# Fitting a minibinder to ribosome-recycling factor

How can a small helical protein grip a surface where aromatic rings sit among small polar side chains and an acidic group? Rings offer area to bury, but any polar group buried with them needs a hydrogen-bonding partner to replace the water it loses. One site on ribosome-recycling factor from Chloroflexota poses this problem for a 70-residue minibinder.

Target sequence: MTTEILEDARRRMQGAIDALNRDLAGYRTNRASPALVENIMVDYYGTETPLSQVGSISVGDARMLVIQLWDAAAVQGVERALRDADLGMSPQVDGQTVRLVLPVLTEERRRDLVRQMSRRVEEGKVSARNVRRSAQDSLRTLEKDGEESQDVVRRALTTLQDHTDATVGEMDAASKKKEEEVMEV

Starting binder: GLSIEEQLEAAKKAAFELIKELRELAKKAKAAKEAGDEEGAREYERQKKEVIAEWPRYGQRMTRLEQALQ

The predicted pose of the binder on its target:
Amino acid sequence: MTTEILEDARRRMQGAIDALNRDLAGYRTNRASPALVENIMVDYYGTETPLSQVGSISVGDARMLVIQLWDAAAVQGVERALRDADLGMSPQVDGQTVRLVLPVLTEERRRDLVRQMSRRVEEGKVSARNVRRSAQDSLRTLEKDGEESQDVVRRALTTLQDHTDATVGEMDAASKKKEEEVMEV
Amino acid sequence: GLSIEEQLEAAKKAAFELIKELRELAKKAKAAKEAGDEEGAREYERQKKEVIAEWPRYGQRMTRLEQALQ
Repeated sequence: MTTEILEDARRRMQGAIDALNRDLAGYRTNRASPALVENIMVDYYGTETPLSQVGSISVGDARMLVIQLWDAAAVQGVERALRDADLGMSPQVDGQTVRLVLPVLTEERRRDLVRQMSRRVEEGKVSARNVRRSAQDSLRTLEKDGEESQDVVRRALTTLQDHTDATVGEMDAASKKKEEEVMEV
Repeated sequence: GLSIEEQLEAAKKAAFELIKELRELAKKAKAAKEAGDEEGAREYERQKKEVIAEWPRYGQRMTRLEQALQ
């Protein structure tokens, strides 16, 4: 009984971490990263295809992305999709290579992004704590109803708190790493 | 085992065959759609998507092998 409650809580907390990481990946930085463009949809032989599936995306220097297209037929579709994505960048095409230079974010804009990130991270922590609260209620009900001993429930509550602390710590680590990327000049 | 150069040539050959298959499937899908063959068009589109999904394996391999030859 307690094992099932704890496993469910762990799954839900992992879900909160996964959701946070997906949202954090979307915050723009001064650092060029393939993540900025890899999911842009490109018309490739009449099929909407992620950019990452028609070429390799690498960092050329600090603020430049280099896209090596594997098929010349993809060039025009990629150029059009990149222009339409409104990234604040103009693609420069050279054969099957497409180059993008990122504009520099201002300090004001970077601080604003960090504030948005902090708010999202707190929402993630609230989600993890809500999972803990739900699991705590279930565990205490088992004790109240006599289905588990006081000692078993106390050990389960300790394990639950450890999982919660680890989850919050992981969220803090992800936030710190992304903040450093956003604040990097 | 195969040398880096032989591996690269094999990857290029496989990628070329995928491009040929992709072009043929695109032609068949277009023809089926123009003929009103909705089921046929859907099947060719499905096959086209499968070929596109395999494409990164060969492209990424070619990129890695070319880098190893530098």

Every structure and outcome here reflects how a prediction model sees the interface, and none comes from an experiment.

The target's site comprises Y44, T47, T49, G55 and S56 in strands, Y45, G46, W70 and D71 in loops, and S52 and Q53 in helical structure. Each mutant is made from the working design, the best so far, and compared with it. The first working design is the starting binder, which the model cannot place with confidence.

## The two helices and the target's aromatic residues

What do A41Y and W55F, both in binder helix 2, do together? The mutant ranks better and becomes the working design. The binder now has a defined position, with F55 against target Y44 and W70, while Y41 makes no consistent contact. The smaller ring may fit between the target's aromatics more easily than tryptophan, but the two substitutions are not tested apart.

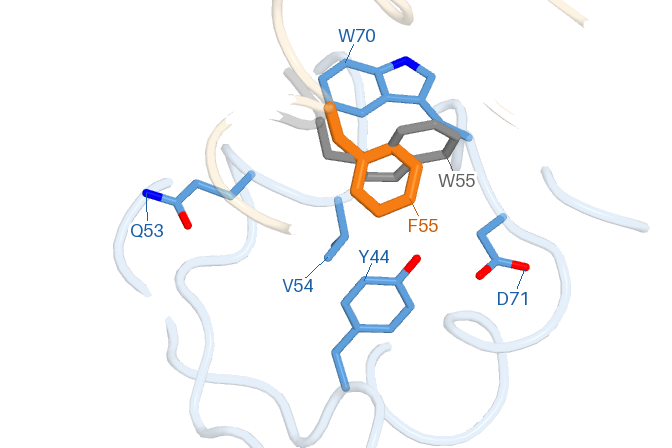
W55F near target Y44, W70 and D71, with the old side chain gray, the new one orange and target residues blue. Throughout, dashed lines are the polar contacts of just the one model drawn; the discussion ignores those that don't recur across predictions.

How does R23F in helix 1 fare alongside P56K in helix 2? The pair scores far below the working design, and the pose becomes uncertain. R23 lies against target Y45 and hydrogen-bonds to it, which a phenylalanine side chain cannot do. Lysine puts a long, charged chain where compact P56 meets target Q53 and W70. Either could be responsible.

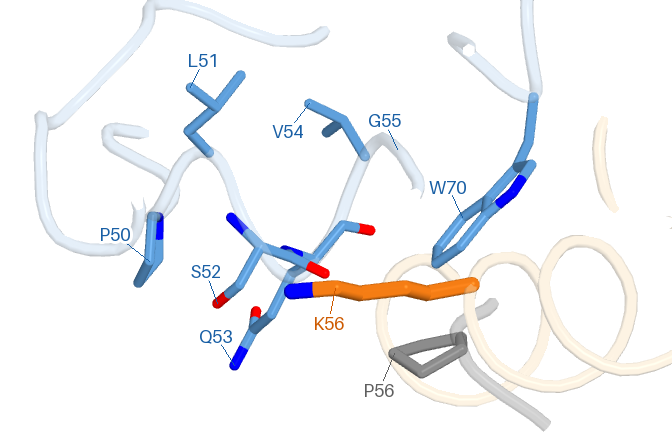
P56K laid onto the earlier pose, near target S52, Q53 and W70.

What about E45R with I52L, both in helix 2? This mutant ranks far worse, with no reliable placement. Arginine reverses the charge of a residue that hydrogen-bonds to target T47. Leucine moves the branch point of I52, which nestles among target Y44, T47 and Q53, so shape may matter as well as charge.

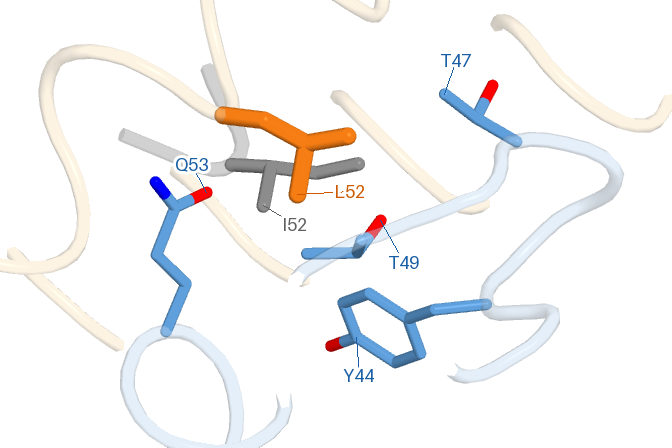
I52L beside target Y44, T47, T49 and Q53.

Where does R23I with I52T land? It falls far below the working design, and the model again cannot settle on a pose. Isoleucine cannot supply R23's hydrogen bond to target Y45. Threonine keeps the branching of I52 but is shorter and brings a hydroxyl toward target Y44, a plausible second cost.

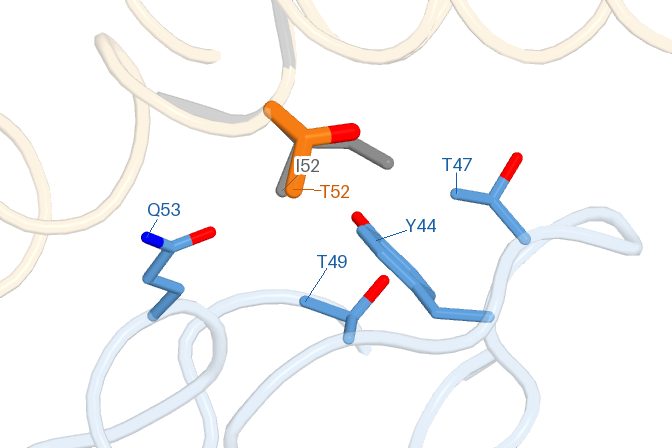
I52T laid onto the earlier pose, near target Y44, T47 and Q53.

What follows from I52W and P56L? The ranking is far worse, and the binder loses its defined position. Both substitutions add bulk one helical turn apart, where the original residues share contact with target Q53. Crowding is a reasonable guess, though it cannot be pinned on either.

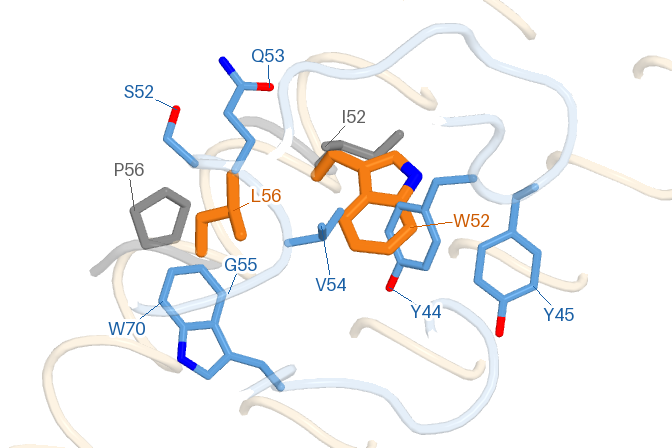
I52W and P56L laid onto the earlier pose, near target Y44, Q53 and W70.

How do two histidines, I19H in helix 1 and I52H, compare? They score below the working design. The pose shifts: H19 trades I19's contact with target D71 for target Y44 and W70, and both histidines hydrogen-bond to Y44, H52 through the target's backbone. Meanwhile, hydrogen bonds from R23 to target Y45 and from E45 and K48 to target T47 disappear. The new bonds apparently do not repay the loss.

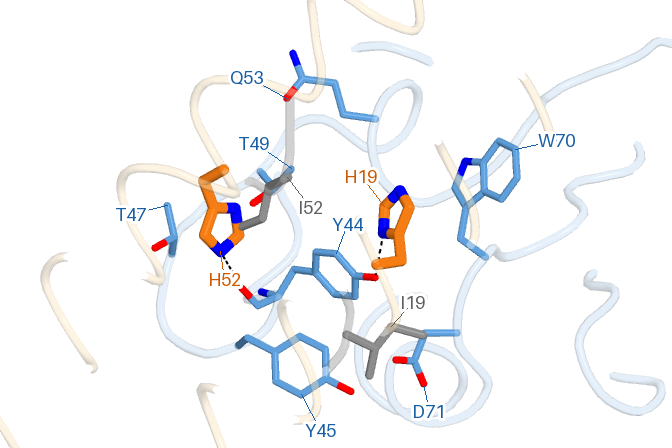
I19H and I52H among target Y44, T47, W70 and D71.

## Helix 2 along the strands and loops

What happens with F16E in helix 1 and F55M? The mutant ranks better, and both substitutions enter the working design. Neither residue at 16 holds a contact with the target. M55 keeps target W70 but leaves Y44, Q60 reaches W70, and E45 loses its bond to target T47. These contacts do not explain the gain, and neither substitution can claim it alone.

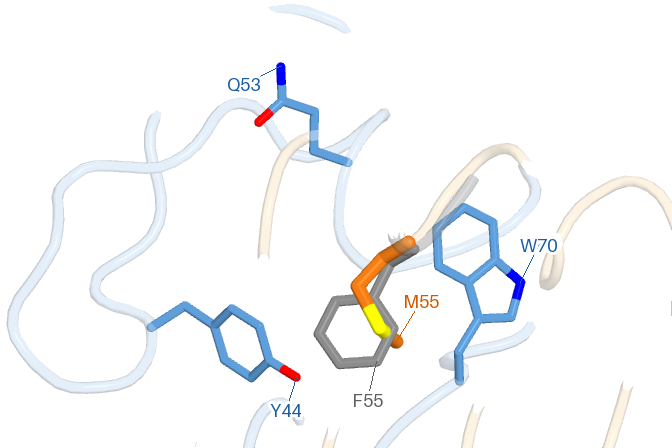
F55M near target Y44, Q53 and W70.

What does P56A do by itself? It scores above the working design and is carried forward. Alanine touches target Q53 and W70 just as proline does, but it restores a backbone NH and suits a helix much better. That may let helix 2 settle: E45 regains its bond to target T47, and M55 moves from target W70 to Y44.

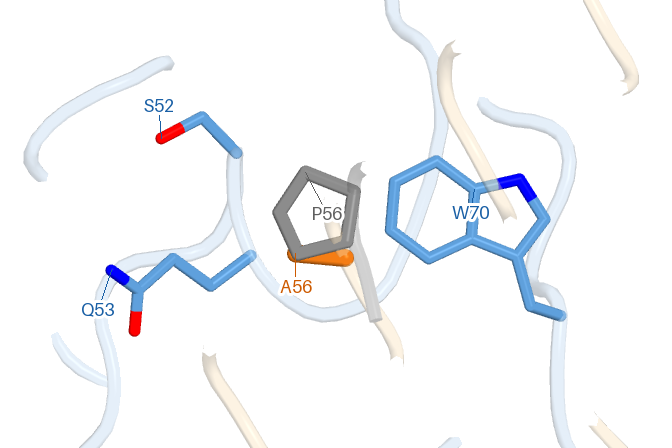
P56A beside target S52, Q53 and W70.

How does I52E fare with G59Y? This pair ranks far worse and has no dependable pose. Glutamate brings a charge to the spot where I52 covers target Y44 and T47. Tyrosine adds a large ring where G59 only grazes target W70. Burying the charge or accommodating the ring could each be costly.

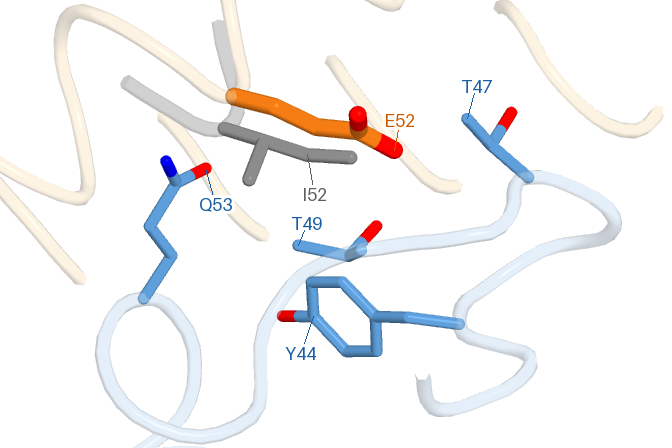
I52E near target Y44, T47, T49 and Q53.

What is the effect of K48E alone? The mutant scores far below the working design. K48 hydrogen-bonds to target T47 and to the backbone of target Y45, whereas E48 only brushes them. Lysine can donate a hydrogen bond to a backbone carbonyl and a carboxylate cannot, which probably explains much of the drop. E45's bond to target T47 and M62's contact with target W70 also vanish.

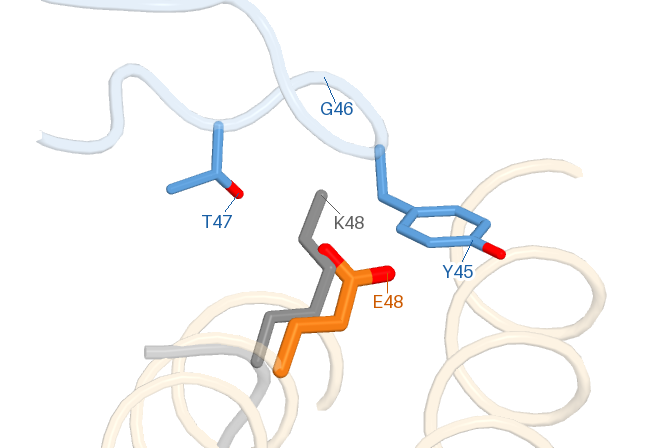
K48E beside target Y45, G46 and T47.

Where does I52L rank when paired with E45A? It ranks far worse. L52 still meets target Y44 and T47, but A45 makes no lasting contact. Target T47 loses its hydrogen bonds from E45 and K48 and its contact with K49, while A56 leaves target W70. A new salt bridge between R23 and target D71 does not compensate. Disruption around T47 is a likely cause, though leucine may contribute.

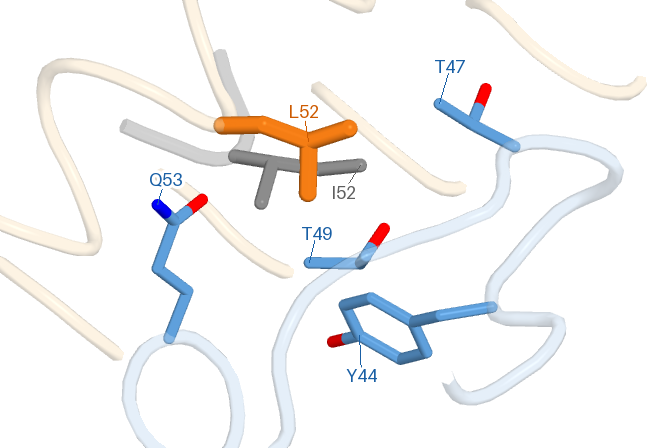
I52L among target Y44, T47, T49 and Q53.

## The tyrosine pair and the surroundings of target W70

What does L22V in helix 1 change? The mutant scores about level with the working design, which stays. L22 touches target Y44 and Y45, while the shorter valine reaches only Y45. Elsewhere, Q60 gains a hydrogen bond to the backbone of target S52 and M62 leaves target W70. The contact between position 22 and Y44 seems dispensable, or else is offset.

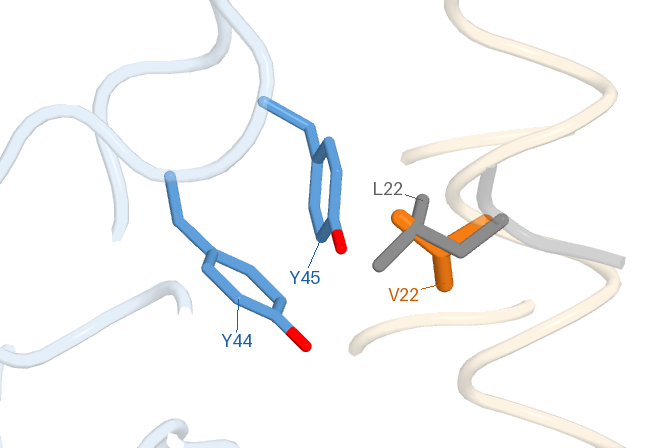
L22V beside target Y44 and Y45.

What about I52V with M62P? The pair ranks far worse, leaving the pose unresolved. Valine trims a carbon from the side chain covering target Y44 and T47. Proline removes M62's reach to target W70 and may distort helix 2, though its share of the damage is unknown.

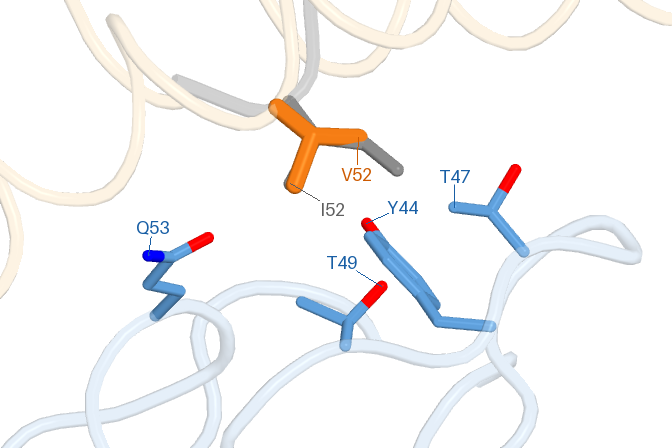
I52V near target Y44, T47, T49 and Q53.

How does A56S compare? It ranks about the same and is not kept. The binder's serine holds on to target Q53 but lets go of W70, which M55 picks up. A small polar side chain appears to fit here about as well as alanine.

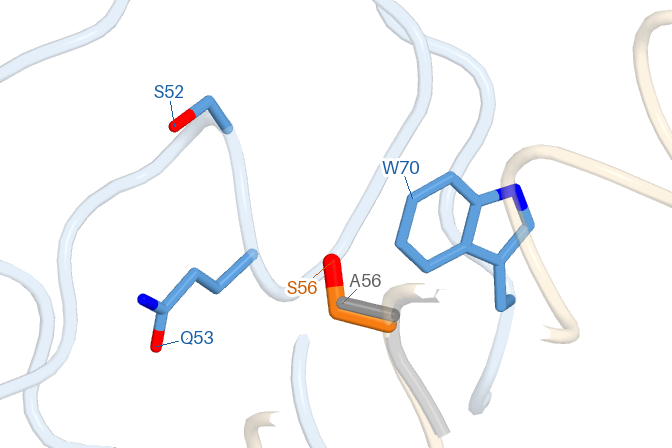
A56S beside target S52, Q53 and W70.

What comes of M55F, which restores an earlier residue? The mutant scores above the working design and replaces it. M55 touches only target Y44, whereas F55 spans Y44 and W70. I52 also reaches target Q53 and T63 hydrogen-bonds to W70, although R23's bond to target Y45 and A56's contact with W70 are lost. A rigid ring probably joins the two aromatics better than a flexible chain. This hints that the earlier gain owed something to F16E, though position 56 has changed since.

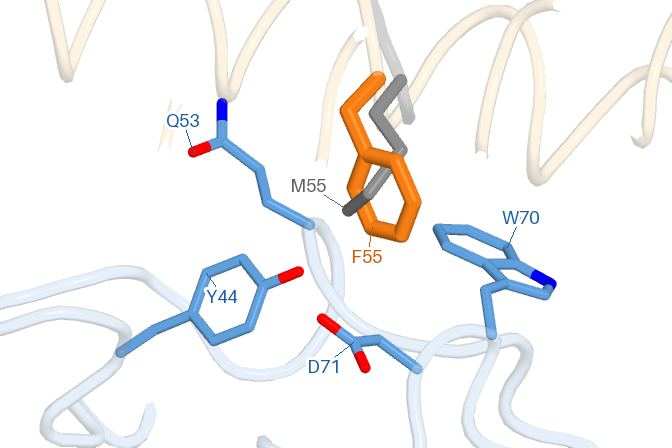
M55F near target Y44, Q53, W70 and D71.

What happens when I52V accompanies A56L? The mutant ranks worse. The pose shifts, with V52 exchanging target T47 and Q53 for Y45, and L56 adding target T49 to its contact with Q53. T63 and E66 gain hydrogen bonds to the backbone of target S52 and to target S56, respectively. However, R23 and A26 leave target Y45, and E45 loses target T47. Redistributing bulk along helix 2 seems to pull helix 1 out of place.

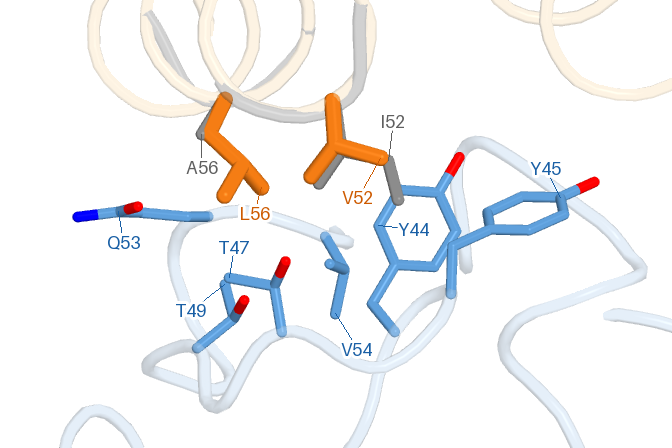
I52V and A56L near target Y44, Y45, T49 and Q53, with the old binder laid onto the new pose.

How do R23K and Q60S fare together? The ranking is essentially unchanged, so neither is adopted. Lysine lies against target Y45 as arginine does, presumably using its hydrocarbon stretch. Serine makes only glancing contact with target W70, suggesting that Q60's fuller contact is not essential.

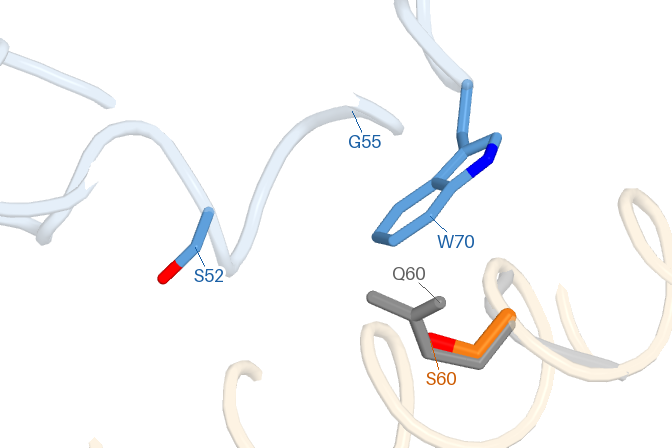
Q60S near target S52, G55 and W70.

What does L22F do? It scores below the working design. F22 adds target T47 to leucine's contacts with Y44 and Y45, and I19, K48 and I52 also gain contacts. Yet A26 leaves target Y45, E45 loses its bond to T47, and K48 loses its bond to the Y45 backbone. Since the smaller valine is tolerated, the ring probably crowds these polar interactions.

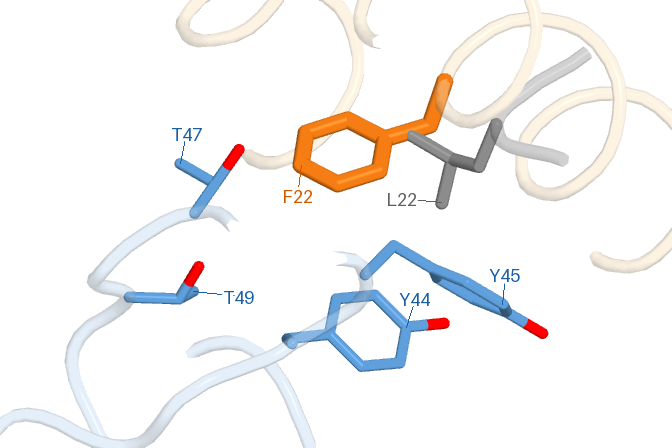
L22F among target Y44, Y45, T47 and T49.

## What the target asks of a binder

The best design overall is the M55F mutant, which differs from the start by F16E, A41Y, W55F and P56A. It ranks far better than the starting binder, and its interface is predicted with confidence.

Final binder: GLSIEEQLEAAKKAAEELIKELRELAKKAKAAKEAGDEEGYREYERQKKEVIAEFARYGQRMTRLEQALQ

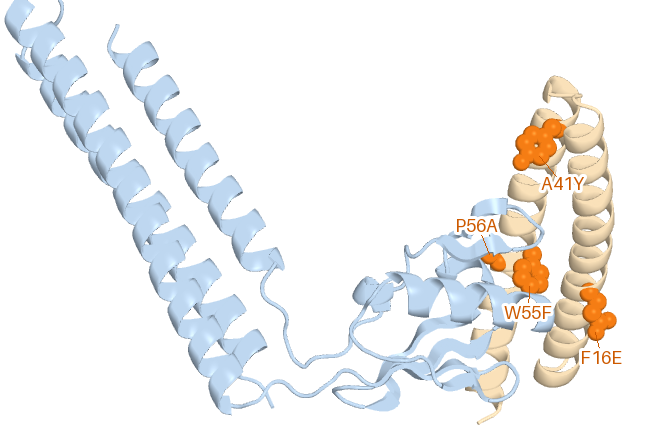
The final complex, with the target pale blue, the binder pale orange and side chains that differ from the start as orange spheres.

The predictions favor a nonpolar core on helix 2. F55 bridges target Y44 and W70, and I52 fits among target Y44, T47 and Q53. Every mutant that replaces I52 ranks worse, although each carries a second substitution. Position 56, facing target Q53, does well with a small residue such as alanine or serine.

Beside this core, the predictions favor a hydrogen-bond donor at 48, where lysine engages target T47 and the Y45 backbone. E45 and K49 also meet T47. At the other end, target W70 receives hydrogen bonds from the G59 backbone and T63, and contacts from Q60 and M62. Helix 1 covers target Y45 with a modest aliphatic residue at 22, arginine or lysine at 23, and A26, while I19 rests against target D71.

The clearest things to avoid are an acid at 48 and an aromatic ring at 22. Paired substitutions also caution against replacing E45 or adding bulk at 56 or 59, and against proline at 62. In these predictions, extra contacts tend not to pay when they displace the hydrogen bonds around target Y45 and T47.